# Side-chain changes in a minibinder against riboflavin synthase

A surface that mixes nonpolar side chains with charged groups and exposed backbone poses a chemical problem. Covering the nonpolar parts releases water favorably, but a polar group buried alongside them needs a new partner. Here the surface belongs to riboflavin synthase from an unclassified Candidatus Omnitrophota bacterium, and the binder is a helical protein of 65 residues. All structures and binding outcomes are computed, not measured.

Target sequence, possibly a single domain: MFTGIIKETGLIKSIKKKAGLWQIGVSVNKLFSDIDKGDSVSVNGVCLTAVDKKQNLVFFDVVKTTLETTNLKRLRISSLVNLEPALRAGDKISGHFVLGHVDCELNIKSISNKGEYFSMAAGYDRKFSSYLVDKGSIAIDGISLTIQELRSSFFAVSIIPYTFEHTNLKTKHAGEWVNAEFDYLLKRR

Starting binder: MMEEYEKEMDEAGLPEEDKEAIKGVMEEAIKFNEEAGDDNPELQKEFFRSLFDYFLRQVKFYKNR

Computed backbone of the complex, before any changes:
Amino acid sequence: MFTGIIKETGLIKSIKKKAGLWQIGVSVNKLFSDIDKGDSVSVNGVCLTAVDKKQNLVFFDVVKTTLETTNLKRLRISSLVNLEPALRAGDKISGHFVLGHVDCELNIKSISNKGEYFSMAAGYDRKFSSYLVDKGSIAIDGISLTIQELRSSFFAVSIIPYTFEHTNLKTKHAGEWVNAEFDYLLKRR
Amino acid sequence: MMEEYEKEMDEAGLPEEDKEAIKGVMEEAIKFNEEAGDDNPELQKEFFRSLFDYFLRQVKFYKNR
């Protein structure tokens, strides 16, 4: 379980492709000593298990079904990914409840600098319209964000400069794909 | 612990649908925490309290939308 508050960004340093399985190696600095083998870590909002650690790299196995549903299939060497370790006893929920189970990818329509914040618009399939609420929460590449504008074919989120600077969003452009997890409470209603 | 949360949900007047959603996520959180092996009962109590307060707040927010 996660909160959608990114703790560190990491760089993809290795991708080993096997039949039905990728192993990705991610550079981790601040969090490295906090992640043990067997721990759950959100990588761009995908709950993955740390299967190995060495030389500031943490390794994760990514199964075929996860690759098919998420932007992890699009990773390249030097891709920047958002990292959040799983919640522990005593941790606060500072964003919202995030399972780390990505529902789909969304296409970025625009990213606009509005001065005091950035606005990102993403397209969505109408079958998900009941999972979106004006001023509701959504996790985008594992980042807890608030929907500020909701239209029939897209929504917009506002991104404060701190979040933009400290996540992979600073590397994203229109036409690129982000992972989306819709709010659990909206899917259960 | 879940008895206390159920009482609070009843006092808040939540529909059964919303109570079931919160109970479901709390049960998943308890299962996840047991698998993680954290045995500090005071920290666990604080964590589950914080999680429940969050869900109660969010259900009320969505109810008003």
């Amino acid at each position: 379980m996660f909160t959608g508050i990114i703790k560190e960004t990491g760089l993809i340093k290795s991708i080993k492709k096997k039949a039905g399985l990728w192993q990705i190696g991610v550079s981790v600095n601040k969090l490295f000593s906090d992640i043990d083998k067997g721990d759950s870590v959100s990588v761009n909002g995908v709950c993955l298990t740390a299967v190995d650690k060495k030389q500031n790299l943490v390794f994760f196995d990514v199964v075929k079904t996860t690759l098919e549903t998420t932007n992890l299939k699009r990773l390249r060497i030097s891709s920047l990914v958002n990292l959040e370790p799983a919640l522990r006893a005593g941790d606060k929920i500072s964003g919202h409840f995030v399972l780390g189970h990505v529902d789909c990818e969304l296409n970025i329509k625009s990213i606009s600098n509005k001065g005091e914040y950035f606005s990102m618009a993403a397209g969505y399939d109408r079958k998900f319209s009941s999972y979106l609420v004006d001023k509701g929460s959504i996790a985008i590449d594992g980042i807890s964000l608030t929907i500020q504008e909701l239209r029939s074919s897209f929504f917009a989120v506002s991104i404060i400069p701190y979040t933009f600077e400290h996540t992979n969003l600073k590397t994203k452009h229109a036409g690129e794909w982000v992972n989306a997890e819709f709010d659990y409470l909206l899917k259960r209603r | 612990m879940m008895e206390e949360y159920e009482k609070e949900m009843d006092e808040a007047g939540l529909p059964e649908e919303d109570k079931e959603a919160i109970k479901g996520v709390m049960e998943e959180a308890i299962k996840f925490n047991e698998e993680a092996g954290d045995d500090n009962p005071e920290l666990q109590k604080e964590f589950f309290r914080s999680l429940f307060d969050y869900f109660l707040r969010q259900v009320k927010f969505y109810k008003n939308r």

Each mutant is made from, and compared with, the best design so far. The starting design has no reliably modelled position on the target, so its contacts cannot be assigned.

## R65N

R65N replaces the binder's terminal loop arginine, which has no known partner. Predicted affinity is essentially unaltered. The placement remains uncertain, and the change is not kept.

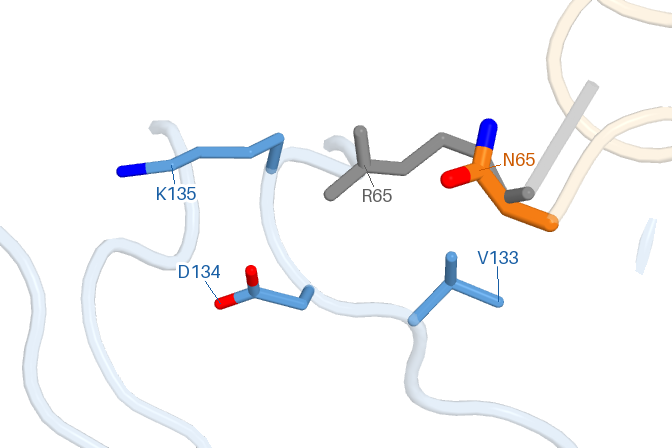
R65N near target V133, D134 and K135, with the old side chain gray, the new one orange and target residues blue. Each close-up shows one of several predicted models, with close polar atoms joined by dashes; the description keeps to bonds found in a majority of the models.

## Q58F + Y62H

These changes alter two helix 3 residues, neither with assignable contacts. Introducing them brings a decline in predicted binding. Without a dependable model of the complex, neither can be blamed individually, and both are dropped.

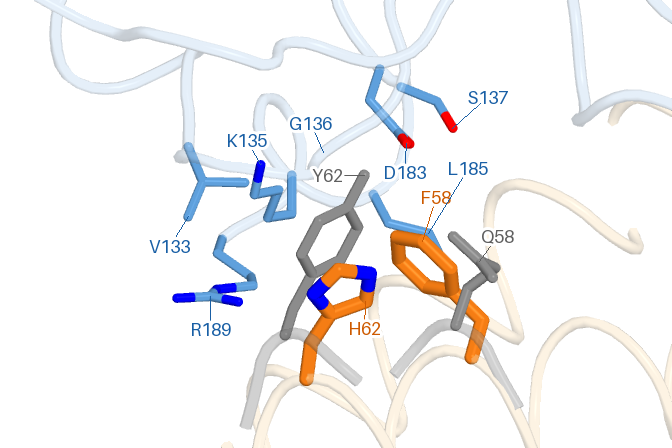
Q58F + Y62H near target V133, S137, D183 and L185.

## V25Y

V25Y puts a large aromatic ring in helix 2, where the valine's partners are unknown. Binding is predicted to weaken, and valine stays. The ring may be too bulky, although no trustworthy structure shows this.

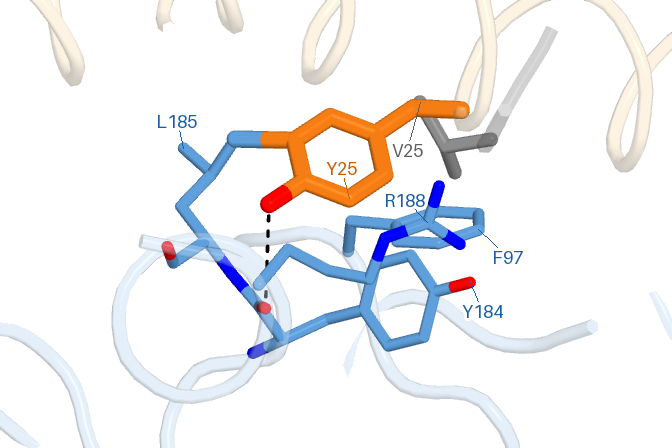
V25Y near target F97, Y184, L185 and R188.

## F32V

F32V shrinks a helix 2 residue that has no established contacts. The resulting binder is expected to grip the target about as firmly as before. Its position is still unresolved, and the change is set aside.

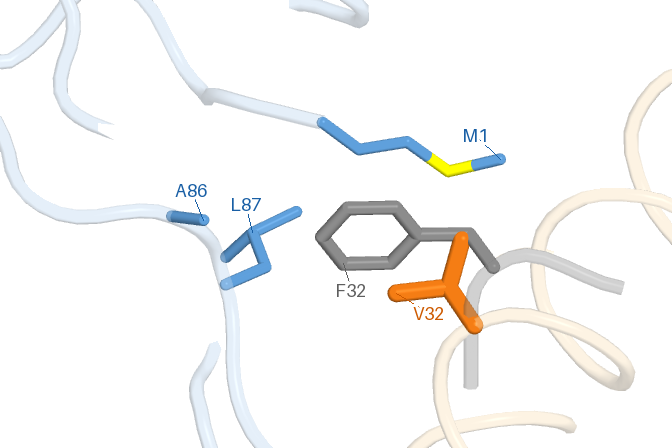
F32V near target M1, A86 and L87.

## A21F + L43F

This pair adds rings to helices 2 and 3, at positions with undefined contacts. With both in place, the binder is predicted to underperform the best design so far. No reliable placement emerges to explain the loss, and neither is retained.

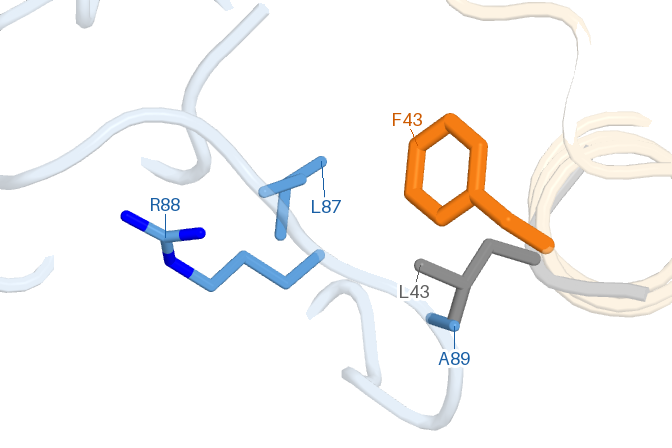
L43F near target L87, R88 and A89, with the old binder laid onto the new pose.

## E17D

E17D shortens an acidic residue of helix 2, again without a known partner. The computed consequence for complex formation is negligible. The interface stays undefined, and glutamate remains.

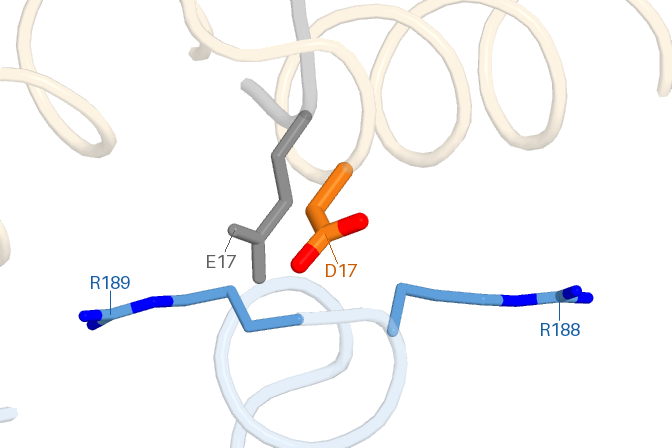
E17D near target R188 and R189.

## F32Y

F32Y adds a hydroxyl to the helix 2 phenylalanine, whose contacts are still unknown. Predicted affinity stays about level, and the change is not adopted. Like valine, tyrosine here fails to settle the binder's position.

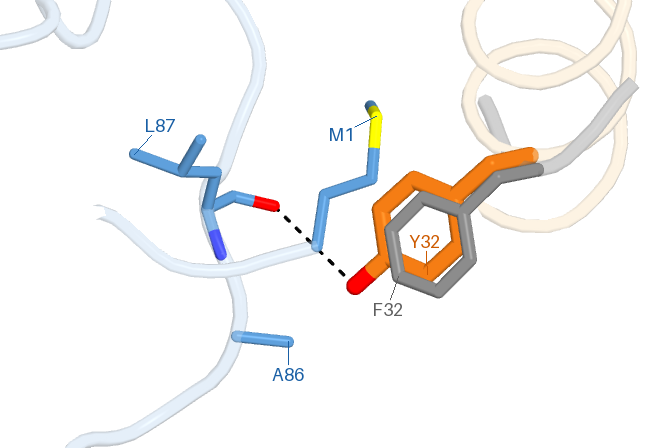
F32Y near target M1, A86 and L87.

## F32E + Y54Q + R65N

These changes replace aromatic residues in helices 2 and 3 and the terminal arginine, none with defined contacts. Together they produce no real shift in predicted binding.

The model does now show contacts. Binder E32 hydrogen-bonds to the backbone of target M1, Q54 does the same at target G95, and N65 grazes target V133. Such bonds are evidently not sufficient in this setting, and the starting design remains the best so far.

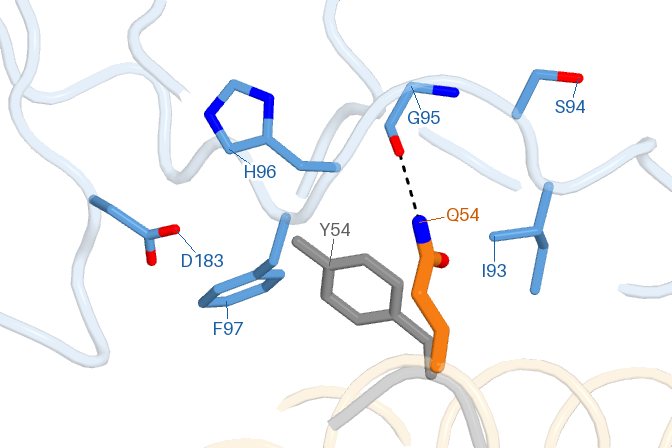
Y54Q near target I93, G95, H96 and F97.

## N33F

N33F exchanges a small polar residue of helix 2, with no assigned partner, for an aromatic one. Binding is predicted to improve, and the change is carried forward.

The new ring rests against R88 and A89 in a target loop. It probably anchors the binder by covering the alanine methyl and the hydrocarbon stem of the arginine, which asparagine would do poorly.

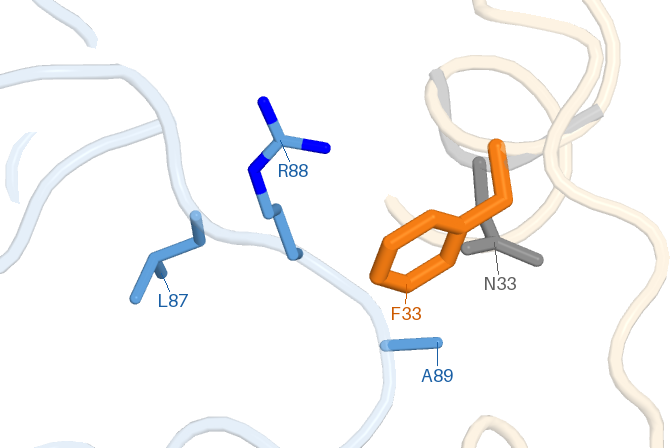
N33F near target L87, R88 and A89.

## V59D

Binder V59, in helix 3, lies against target L185. V59D yields a binder expected to hold the target about as firmly as the best design so far.

The aspartate forms a salt bridge with target R189, but the L185 contact disappears, as do those of binder F55 with target Y184 and binder R65 with target K135. The ion pair may merely offset the lost packing. Valine stays.

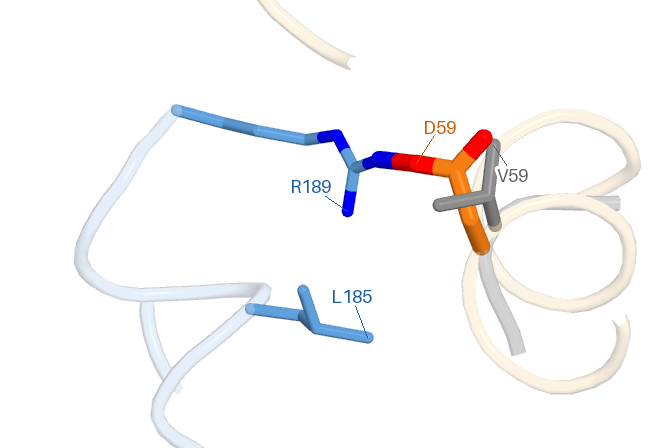
V59D near target L185 and R189.

## G24E

Binder G24, in helix 2, only brushes target Y184 and R188. With G24E in place, the binder is predicted to outperform the best design so far, and it takes over that role.

The glutamate makes a salt bridge with target R188. Unlike V59D, it gains an ion pair without giving up side-chain packing, which plausibly explains the difference. Replacing glycine may also steady the helix.

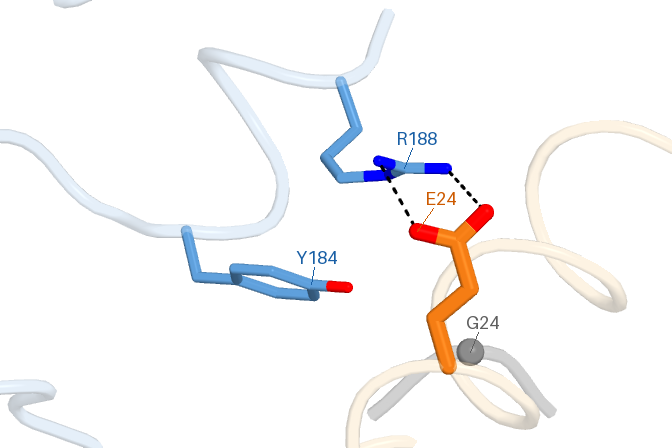
G24E near target Y184 and R188.

## V25I + K63L

Binder V25 sits against target F97 and Y184, while K63, in helix 3, has only marginal contact with target R189. The computed consequence of V25I + K63L is a gain in complex formation, and both are kept.

I25 and L63 have the same partners as their predecessors, and binder F33 now also reaches target L87. Isoleucine may fill the space beside the rings better without tyrosine's bulk, or removing lysine may ease repulsion from R189. The contacts do not decide between these explanations.

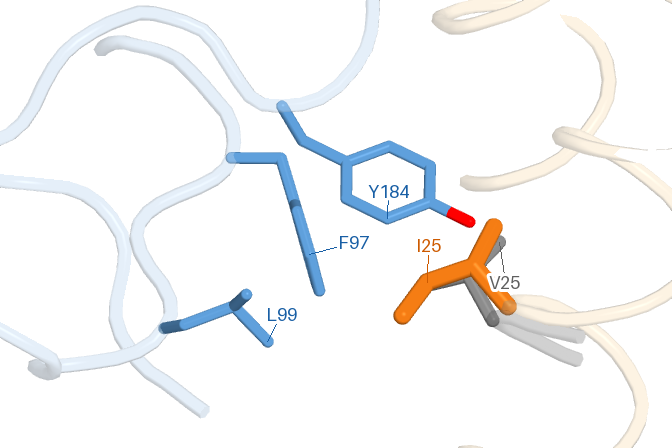
V25I near target F97, L99 and Y184.

## E28L + Y54Q + F55L

Binder E28, in helix 2, skims target M1. In helix 3, Y54 lies against target I93, H96 and F97 and hydrogen-bonds to the F97 backbone, while F55 meets target F97 and L185. Predicted affinity for the triple mutant is improved, and all three changes go forward.

L28 lightly touches target M1, F97 and L99. Q54 keeps I93 and hydrogen-bonds to the target's G95 backbone, and L55 keeps L185. Binder E24 now leans on target Y184 and R188 and hydrogen-bonds to Y184. Meanwhile, the binder's A21 backbone loses its hydrogen bond to target Y184, F33 leaves target L87, and L51 leaves target F97.

Removing two rings and a charge may let the helices settle differently over this nonpolar patch. No single change can take the credit, and Y54Q brought no evident benefit in its earlier combination.

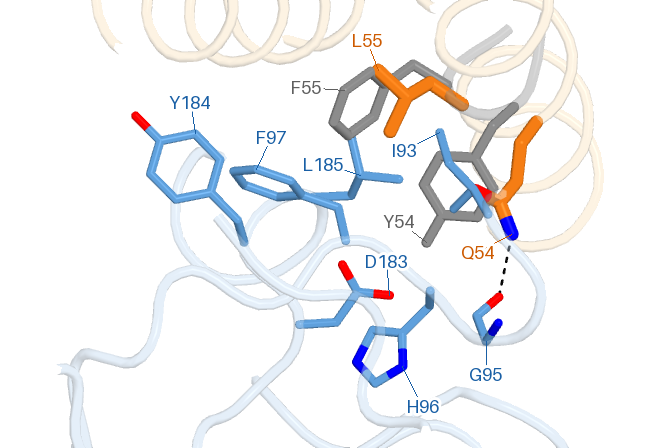
Y54Q + F55L near target I93, G95, F97 and L185.

## F32E

Binder F32 now rests on target M1 and A86. Introducing F32E gives an improvement in predicted binding, and the change is retained.

The glutamate stays against target M1 and hydrogen-bonds to its backbone. Binder D38 gains contact with target A89, while Q54 loses target I93. A carboxylate can accept a backbone hydrogen bond, as phenylalanine cannot. Since E32 made this bond in the earlier triple mutant without a net gain, its value probably depends on the surrounding interface.

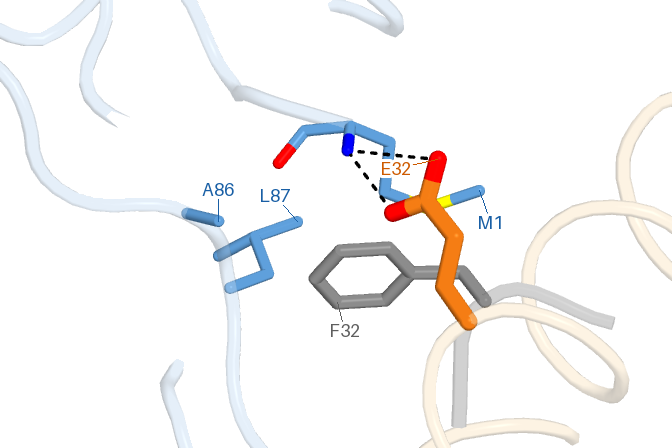
F32E near target M1, A86 and L87.

## L51M + R65Q

Binder L51, in helix 3, contacts target I93, and the terminal R65 contacts target V133. With L51M + R65Q, binding is predicted to strengthen relative to the best design so far, and both are kept.

M51 trades I93 for target M1 and F97, while Q65 stays on V133. Binder A21 gains contact with target Y184, I25 with target M1, and Q54 with target F97. Flexible methionine may fit this nonpolar cluster better than branched leucine, but its effect is not separated from that of R65Q.

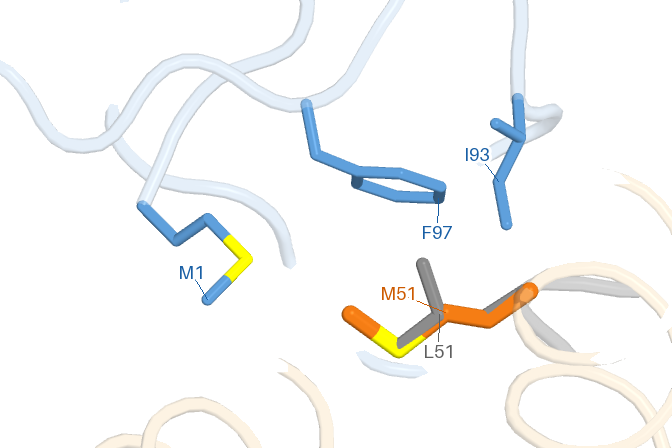
L51M near target M1, I93 and F97.

## The resulting design

This last mutant is the best overall. It is predicted to bind far better than the starting design, with a confidently modelled interface.

Final binder: MMEEYEKEMDEAGLPEEDKEAIKEIMELAIKEFEEAGDDNPELQKEFFRSMFDQLLRQVKFYLNQ

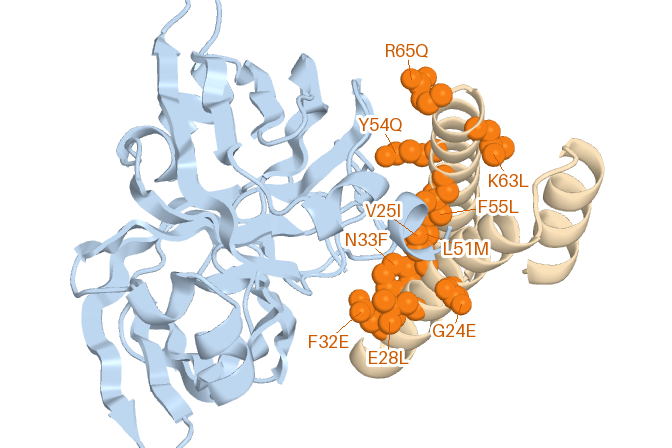
The final complex, with the target pale blue, the binder pale orange and side chains that differ from the start as orange spheres.

## What this target wants from a binder

The predictions favor a nonpolar center over target M1, F97, Y184 and L185, supplied by aliphatic side chains and methionine at binder positions 25, 28, 51, 55 and 59. Aromatic residues serve the flanks. Binder F33 covers target R88 and A89, F47 meets target L87, A89 and I93, and F61 meets target K135. Binder Y62 lies among target V133, L185 and L186 and hydrogen-bonds to target D183 and the S137 backbone.

Around this center, the models favor well-placed polar partners. Acidic residues at binder positions 24 and 18 pair with target R188 and R189, respectively, while E32, D38 and Q54 bond to the target backbone at M1, A89 and G95. Only N33F, G24E and F32E show predicted gains as single changes, so the other assignments are less certain.

The predictions discourage tyrosine at binder position 25 and the pairs A21F + L43F and Q58F + Y62H, although these were tried only in the poorly placed starting design. They also show no advantage in a salt bridge gained at the expense of nonpolar packing, as at binder position 59.